User: The target is the CI repressor from Acetobacter: MKDAVLTEIMMLRGLNKAISEACGLSTAAVSQWRRVPKKHVEKVSVVTGRSAAELRPDLFPNPENIEEAA

The starting antibody Fv is: VH: QVQLLQSGAELVRPGSSVKISCKASGYTFIYYQMHWVKQRPGQGLEWIGQINPDKGFTHYNGNFRDKATLTADKSSSTAYMHLSSLTSEDSAVYFCAREDQEEGYLEYWGQGTLVTVSA VL: DIQMTQSPASLSVSVGETVTITCRASENIGKFLIWYQQKQGKSPQLLVYAASKLADGVPSRFSGSGSGTQYSLKINSLQSEDFGSYYCQHDRGWQQTFGAGTKLEIK

Computed backbone of the complex, before any changes:
């Protein structure tokens, strides 16, 4: 079952194709995702305009949890 | 159930080449990246590279860019690694491993293929 | 490329002891840290992913922690089946690097 953010993305015309082209995957491969794969988060973020934290909050905590170096 | 079955041990001479296979079953081959990992006797794990069998795209550890070539055959669900210009430093066990689609970890591993480079 | 420094290289310990293995990354890798166990003569097996999430079937005596550049794998109340080698791995981006490994030996 697709997560909510991916479901919203897939409801928009042309985003599956744009994501598949950016990630170097077939549209079939992208269509069967349940969550955005962590290796593709950056490219999906650029294509969709959604932040990494929205796409994978488990891997990219919200902005107040992002620290400067040391 | 996911299985990765690798080709058998190879005994080869310096300067030659070898091609190792990794036959996948129990899942849709083109939906998952395949990785290759080297382990010399008594040594740690060394990442060689990965291939996307869907479109054939590859990423290599720079140390292996002139040593290893990764390919995949969608019709047989088989990944291949070709090692060229073999030296004794290439004597190792080589593993294929499937990347988890969502989390990227290597959960399913082949049994390993021993390559021995000997005069 | 991001370098992984794993320590210690080896440990001799007894069943029932608590063990901590560490990995340091040369730059921030966030939660992109994975731990594997490898028993002699076998393929590696996943233990922990996303720095702290236990893989299915892994006993709760294993735990992962850390963020940024410092990470640990802890084994509470070591069992005889836990002896073997342990590797960390970063998977930030398209490059991947294993730590050099920690050999965990009896006594």
């Amino acid at each position: 079952m697709k997560d909510a953010v991916l479901t919203e993305i897939m409801m928009l015309r042309g985003l599956n194709k744009a994501i598949s082209e950016a990630c170097g995957l077939s549209t079939a491969a992208v269509s069967q995702w349940r969550r955005v794969p962590k290796k593709h988060v950056e490219k999906v973020s650029v294509v969709t305009g959604r932040s990494a934290a929205e796409l994978r909050p488990d891997l990219f905590p919200n902005p107040e949890n992002i620290e400067e170096a040391a | 159930q996911v299985q990765l079955l690798q080709s058998g041990a190879e005994l080869v001479r310096p300067g030659s080449s070898v091609k190792i296979s990794c036959k996948a079953s129990g899942y849709t081959f083109i939906y998952y990246q395949m990785h290759w990992v080297k382990q010399r006797p008594g040594q740690g794990l060394e990442w060689i590279g990965q291939i996307n069998p869907d479109k054939g795209f590859t990423h290599y550890n720079g140390n292996f860019r002139d040593k290893a070539t990764l390919t995949a055959d969608k019709s047989s669900s088989t990944a291949y690694m070709h090692l060229s210009s073999l030296t004794s430093e290439d004597s190792a066990v080589y593993f294929c491993a499937r990347e988890d689609q969502e989390e990227g970890y290597l959960e399913y591993w082949g049994q390993g293929t021993l390559v021995t480079v000997s005069a | 490329d991001i370098q992984m420094t794993q320590s210690p290289a080896s440990l001799s310990v007894s069943v029932g002891e608590t063990v901590t293995i560490t990995c340091r990354a040369s730059e921030n890798i966030g939660k992109f840290l994975i731990w594997y166990q490898q028993k002699q003569g076998k393929s590696p097996q996943l233990l922990v992913y996303a720095a702290s999430k236990l893989a299915d079937g892994v006993p709760s005596r294993f735990s992962g922690s850390g963020s940024g550049t410092q990470y640990s794998l802890k084994i509470n109340s070591l069992q005889s089946e836990d002896f073997g080698s342990y590797y960390c791995q970063h998977d930030r981006g398209w490059q991947q690097t294993f730590g050099a490994g920690t050999k965990l030996e009896i006594k």

Where does it sit on the target?

Model: It covers a stretch from G24 to H40, plus a loop around R56, D58 and L59. The site is rich in positive charge, including R35, K38, K39 and R56. Binder residues carry a VH or VL label, unlabelled residues are the target's, and numbering is sequential along each chain. All structures and binding effects here are computed estimates, with no experimental test behind them.

User: VH E102 in CDR-H3 forms a salt bridge with R35 and backbone hydrogen bonds with K38 and R56. VL D91 in CDR-L3 pairs with K38. Would the binder bind better or worse after VH E102D and VL D91S?

Model: Far worse, by prediction. No reliable pose emerges, so the new contacts are unknown. A small, neutral serine may engage K38 poorly, but the two effects cannot be separated. The starting design remains the running best.

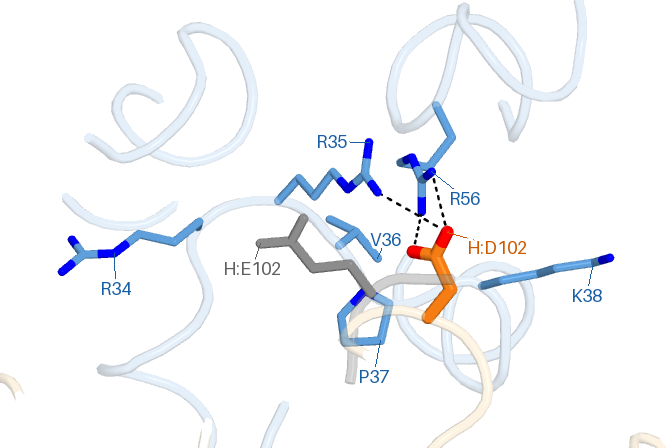
VH E102D near R35, K38 and R56, with the old side chain gray, the new one orange and target residues blue. The close-ups each come from a single predicted structure, whose polar contacts are dashed; the text counts only contacts that most of the models share.

User: VH E103 pairs with R35 and R56, bonds to K38 through its backbone and lies near the like-charged D58. VL K53 in CDR-L2 pairs with D58. Is the VH E103D, VL K53R candidate worth synthesizing for tighter binding?

Model: Yes, likely worth it: predicted binding improves, and it becomes the running best. VH D103 keeps the R56 bridge and stays near D58, while VL R53 only grazes D58 and VL K31 leaves L59. These thinner contacts do not explain the gain.

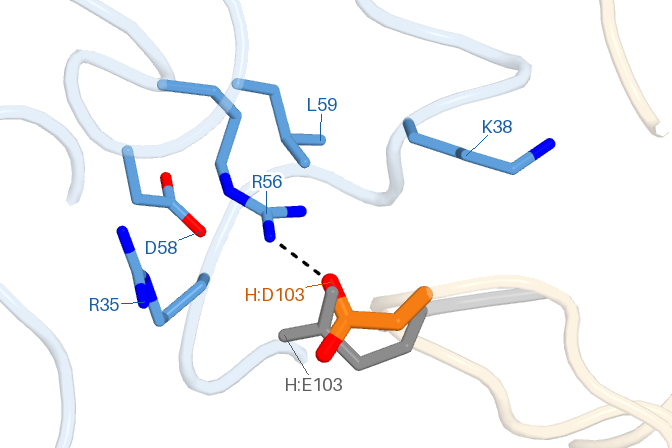
VH E103D beside R35, K38, R56 and D58.

User: VH G104 brushes K38, and VL W94 in CDR-L3 rests against K39 and H40. Gain, loss or no change from VH G104L with VL W94L?

Model: A large predicted loss, with no dependable pose. Leucine may be a poor replacement for the broad tryptophan ring, or CDR-H3 may need the flexibility and small size of glycine.

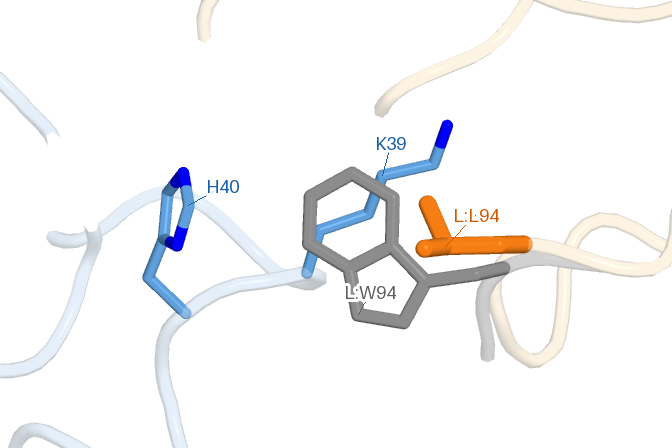
VL W94L near K39 and H40, with the candidate laid onto the earlier design's pose.

User: In CDR-H1, VH Y31 lies against A29 and Q32, and VH H35 just reaches K39. Can VH Y31G with VH H35F out-bind the running best?

Model: No, it is predicted to fall far short, and its placement is uncertain. Glycine removes the ring that covers the target helix, while phenylalanine could disturb the base of the loop. Either might be responsible.

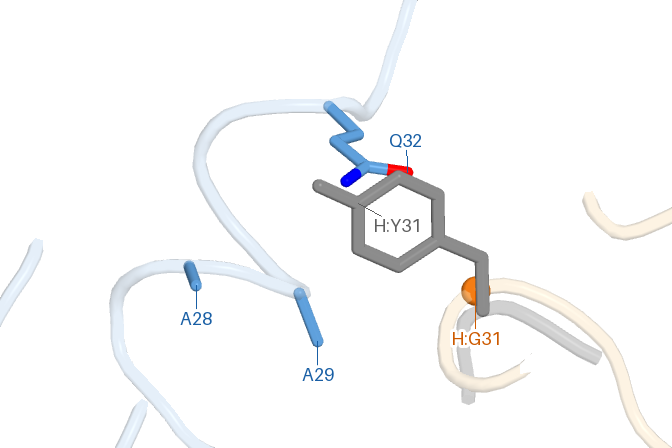
VH Y31G beside A28, A29 and Q32.

User: VH Y31 touches A29 and Q32, while VL K31 in CDR-L1 now has no stable partner. Is binding better or worse after VH Y31F and VL K31I?

Model: Better, according to the prediction, and both carry forward. VH F31 covers A28 as well as A29 and Q32, and VL I31 meets L59 and F60. VL R53 gains a hydrogen bond to the D58 backbone, though VL F32 loses L59. Both substitutions put nonpolar groups against nonpolar surface, which plausibly helps.

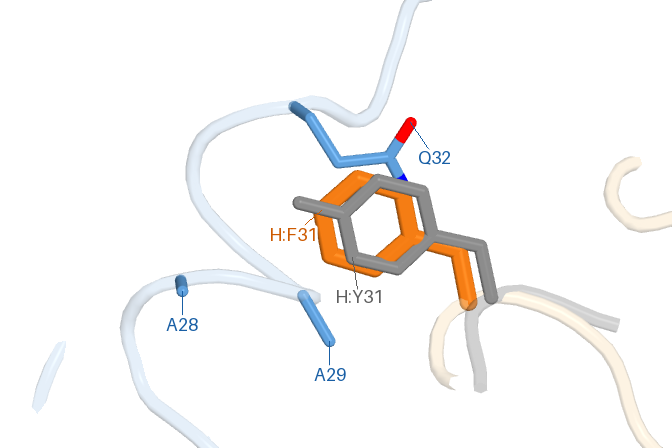
VH Y31F beside A28, A29 and Q32.

User: VH E102 still pairs with R35, and VL D91 with K38. If I want tighter binding, is VH E102Y with VL D91Q worth making?

Model: Probably not; predicted binding looks unchanged. The tyrosine spreads over W33, R34, R35 and P37, bonds to the R34 backbone and keeps the backbone bonds to K38 and R56. VL Q91 touches K38 and bonds to it through its own backbone. The added contacts may offset the two lost salt bridges. Neither substitution is kept.

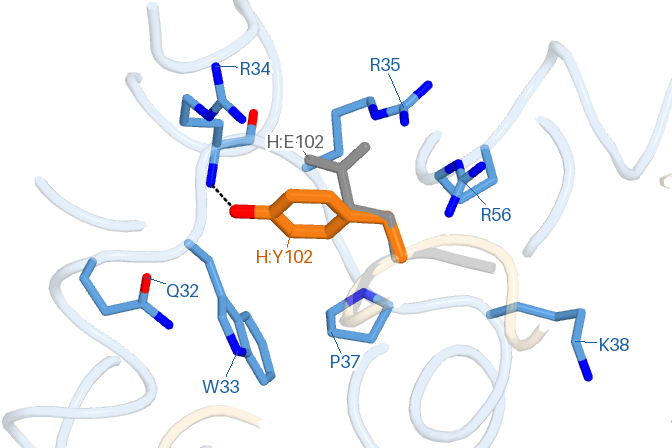
VH E102Y among W33, R34, R35 and P37.

User: VH D54 in CDR-H2 hydrogen-bonds to both the side chain and backbone of S26, and VH E102 has its R35 bridge. Gain, loss or no change from VH D54E with VH E102P?

Model: Loss, and the modelled drop is large. VH E54 keeps only the bond to the S26 side chain. Proline retains the backbone bonds and touches R35, but cannot pair with its charge. Losing that bridge with little in return, or stiffening the loop, may be costly.

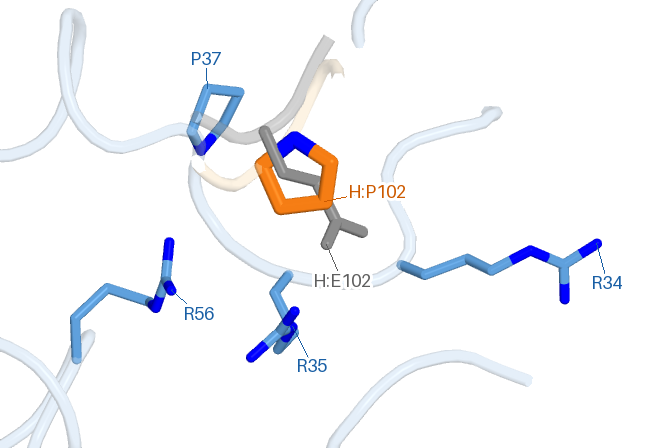
VH E102P near R34, R35, P37 and R56.

User: VH F31 covers A28, A29 and Q32, and VH F57 in CDR-H2 leans on G24. Can VH F31W with VH F57L beat the running best?

Model: No, the prediction is a tie, so the running best stands. Tryptophan covers the same three residues, and leucine makes no lasting contact. This suggests that a larger ring fits on the helix and that touching G24 adds little.

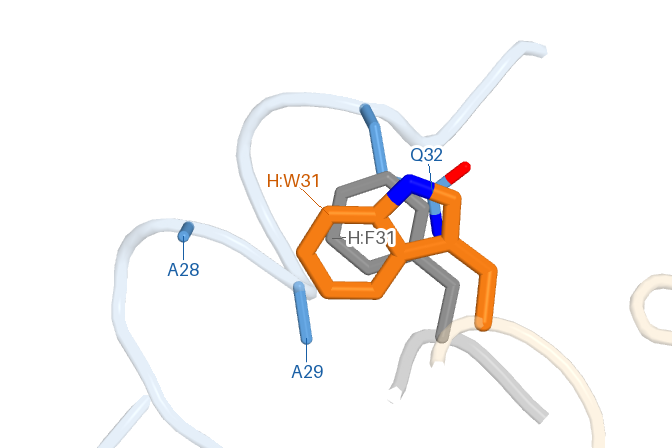
VH F31W against A28, A29 and Q32.

User: VH F31 sits on that helix. In the running best's current model, VH D103 pairs with both R35 and R56 and bonds to K38 through its backbone. Better or worse after VH F31L and VH D103F?

Model: Worse, the prediction suggests. Leucine loses A28, and phenylalanine trades those polar contacts for L59. Hydrogen bonds from VH Q101 to Q32, VH E102 to K38 and VL R53 to D58 also go, despite some new packing elsewhere. Removing an acid beside the arginines is a likely cause, though the leucine may contribute.

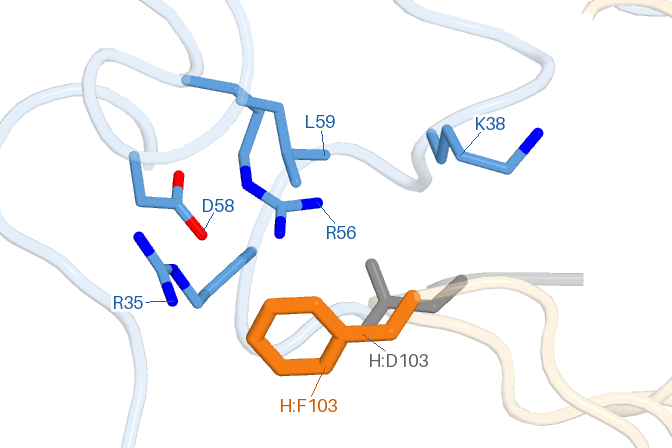
VH D103F near R35, R56, D58 and L59.

User: VH D54 holds S26, and VL F32 in CDR-L1 lies against K38. Is VH D54P with VL F32W worth synthesizing to tighten binding?

Model: No, it is expected to bind far worse, and no convincing pose is found. Proline has no side-chain group to bond with S26, and tryptophan may crowd K38, but both explanations are conjecture.

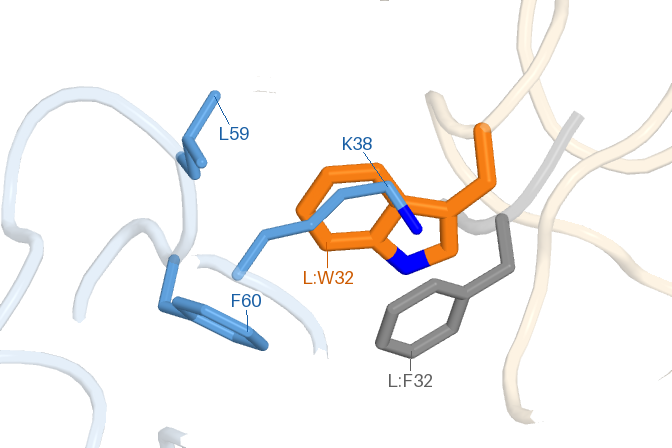
VL F32W near K38, L59 and F60.

User: Again, VH D54 bonds to S26 and VH E102 pairs with R35. Gain, loss or no change from VH D54E with VH E102Y?

Model: A predicted gain, and both join the running best. VH E54 bonds to S26, while VH Y102 lies across W33, R34, R35 and P37 and bonds to the R34 backbone. This candidate differs from the VH D54E, VH E102P one only at VH 102, so tyrosine is favored over proline, perhaps for its wider reach or freer backbone. The contribution of VH E54 is not isolated.

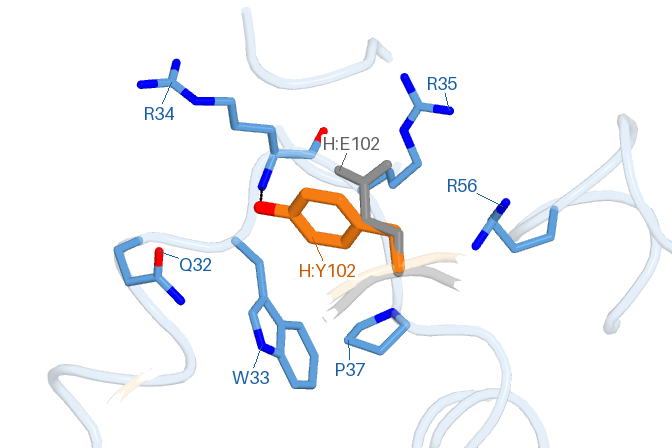
VH E102Y beside W33, R34, R35 and P37.

User: VH Y102 now spans W33, R34, R35 and P37, while VL Q96 in CDR-L3 has no consistent contact. Can VH Y102D with VL Q96Y out-bind the running best?

Model: No, it ties in the prediction and is not adopted. Aspartate keeps contact with R35 and the backbone bonds to K38 and R56. VH Q101 picks up W33, and VL Y96 grazes K39. These may compensate for the lost ring. Since aspartate is tolerated here, VL D91S looks the likelier culprit in the first candidate, although the backgrounds differ.

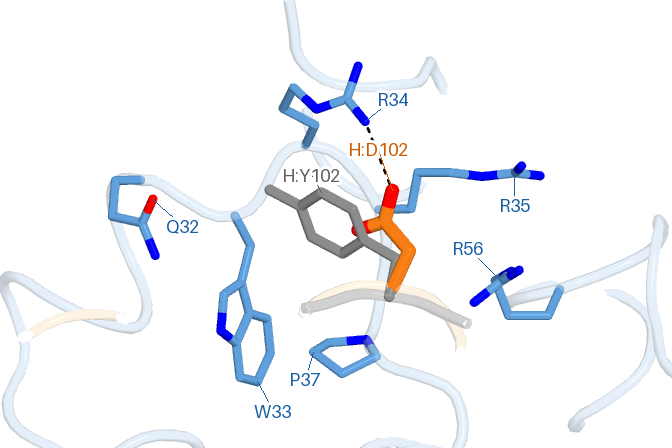
VH Y102D near W33, R35, P37 and R56.

User: VH Y102 also bonds to the R34 backbone, and VL I31 touches L59. Would binding be better or worse after VH Y102W and VL I31F?

Model: Much worse, as modelled. Tryptophan covers the same patch but loses the R34 bond, VL F31 meets F60 instead of L59, and VH F31 loses A28. The added bulk at either position may shift how the binder sits.

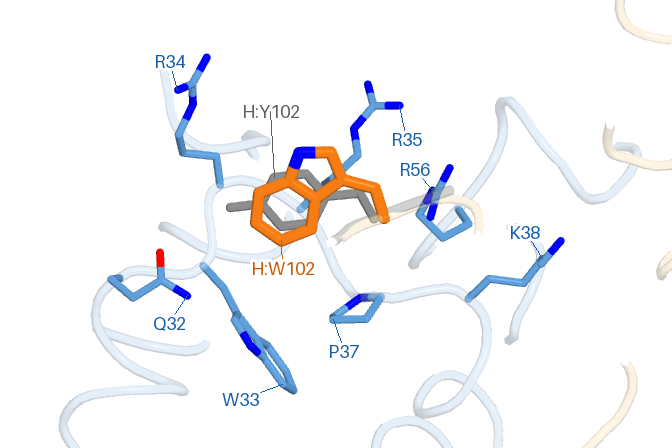
VH Y102W among W33, R34, R35 and P37.

User: VH Q33 in CDR-H1 skims K39, and VL L33 in CDR-L1 has no regular target contact. Is VH Q33E with VL L33V worth making for higher affinity?

Model: Probably not; computed binding is about the same, so neither is kept. VH E33 forms a salt bridge with K39, and the valine stays uninvolved. K39 already pairs with VH E99, so a second acid may scarcely repay the cost of shedding its water.

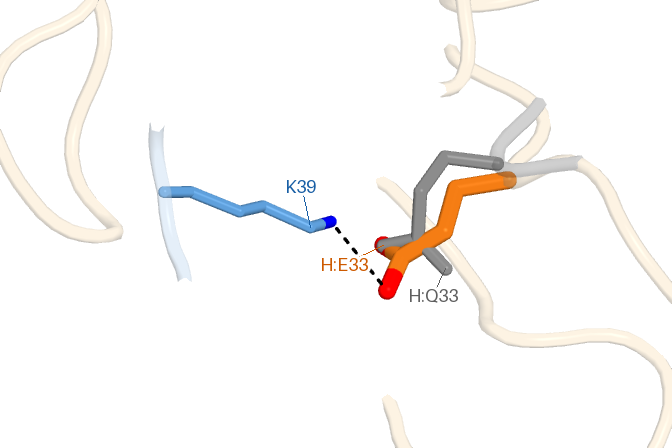
VH Q33E beside K39.

User: VH F57 now only brushes G24, and VH Y102 covers the patch around R35. Gain, loss or no change from VH F57T with VH Y102D?

Model: No change is predicted, and the running best stays. Threonine has no settled contact. Aspartate again keeps R35 and the backbone bonds, with VH Q101 reaching W33. Neither ring appears indispensable in this setting.

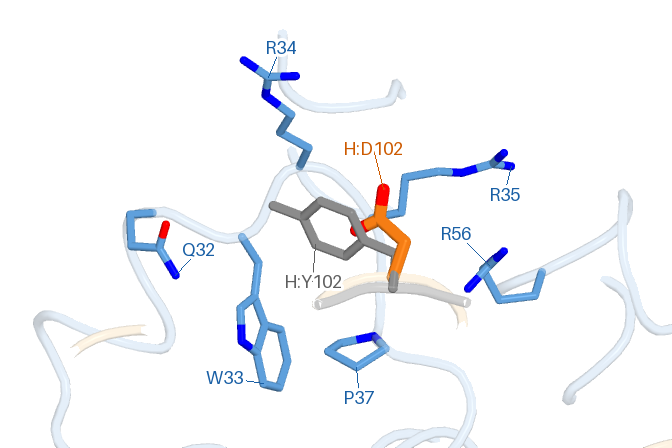
VH Y102D beside W33, R34, R35 and P37.

User: VH F57 grazes G24, and VH D103 now pairs with R56 alone, close to D58. Can VH F57Y with VH D103E out-bind the running best?

Model: No, it is expected to tie and is not carried forward. Tyrosine still hardly reaches G24. Glutamate adds an R35 bridge and a backbone bond to K38, while remaining near D58. The extra contacts bring no evident benefit, and the structure does not show why.

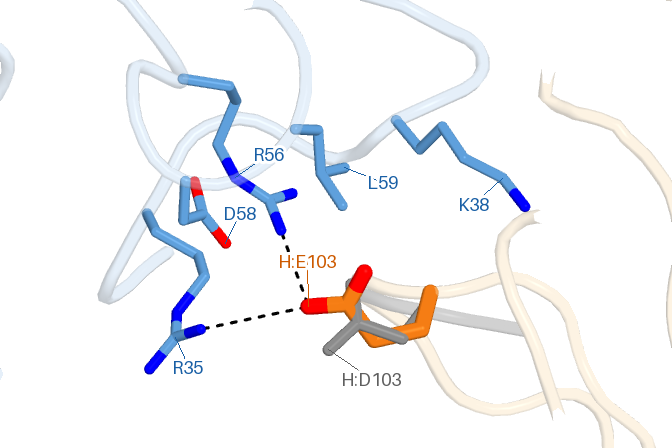
VH D103E near R35, K38, R56 and D58.

User: VH Y102 lies over W33, R34, R35 and P37, and VH D103 pairs with R56. Better or worse after VH Y102E and VH D103Y?

Model: Worse, by prediction. VH E102 pairs with R34 and R35, while VH Y103 bonds to R35 and D58 and touches L59. The R56 salt bridge is gone, as with VH D103F. That suggests the acid matters at VH 103, though both candidates carry a second substitution.

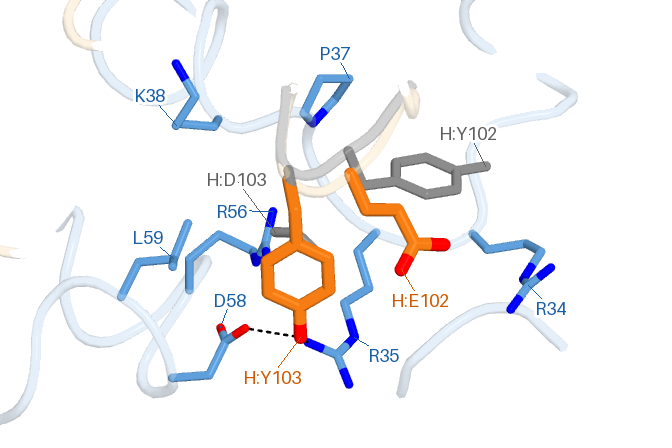
VH Y102E and VH D103Y near R34, R35, R56, D58 and L59.

User: Which design is best overall?

Model: It carries VH Y31F, VH D54E, VH E102Y, VH E103D, VL K31I and VL K53R. It is predicted to bind far better than the start, with a confidently modelled interface. Its sequence is: VH: QVQLLQSGAELVRPGSSVKISCKASGYTFIFYQMHWVKQRPGQGLEWIGQINPEKGFTHYNGNFRDKATLTADKSSSTAYMHLSSLTSEDSAVYFCAREDQYDGYLEYWGQGTLVTVSA VL: DIQMTQSPASLSVSVGETVTITCRASENIGIFLIWYQQKQGKSPQLLVYAASRLADGVPSRFSGSGSGTQYSLKINSLQSEDFGSYYCQHDRGWQQTFGAGTKLEIK

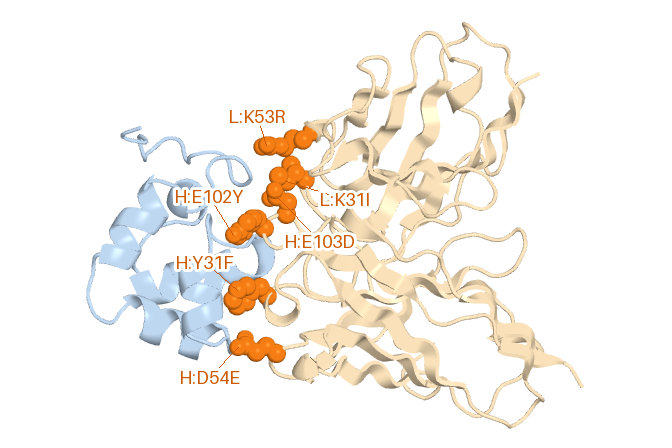
The whole final complex, with the target pale blue, the binder pale orange and side chains that differ from the start as orange spheres.

User: What does this target want from a binder?

Model: The predictions favor acids facing its basic residues: VH D103 at R56, where glutamate also serves, VH E99 at K39 and VL D91 at K38. VH 102 anchors CDR-H3 through backbone bonds to K38 and R56. Tyrosine there adds broad packing, though acids are tolerated.

Around that center, they favor an aromatic ring at VH 31 over A28, A29 and Q32, isoleucine at VL 31 against L59, and the rings of VL F32 on K38 and VL W94 on K39 and H40. VH E54 and VH Q101 supply hydrogen bonds to S26 and Q32, while VH 57 is permissive.

They disfavor aromatics at VH 103, proline or tryptophan at VH 102, proline at VH 54, serine at VL 91, extra bulk at VL 31, VL 32, VH 35 or VH 104, and losing the ring at VH 31 or VL 94. Substitutions come in pairs throughout, so each of these warnings is an inference. An extra salt bridge does not reliably improve predicted binding.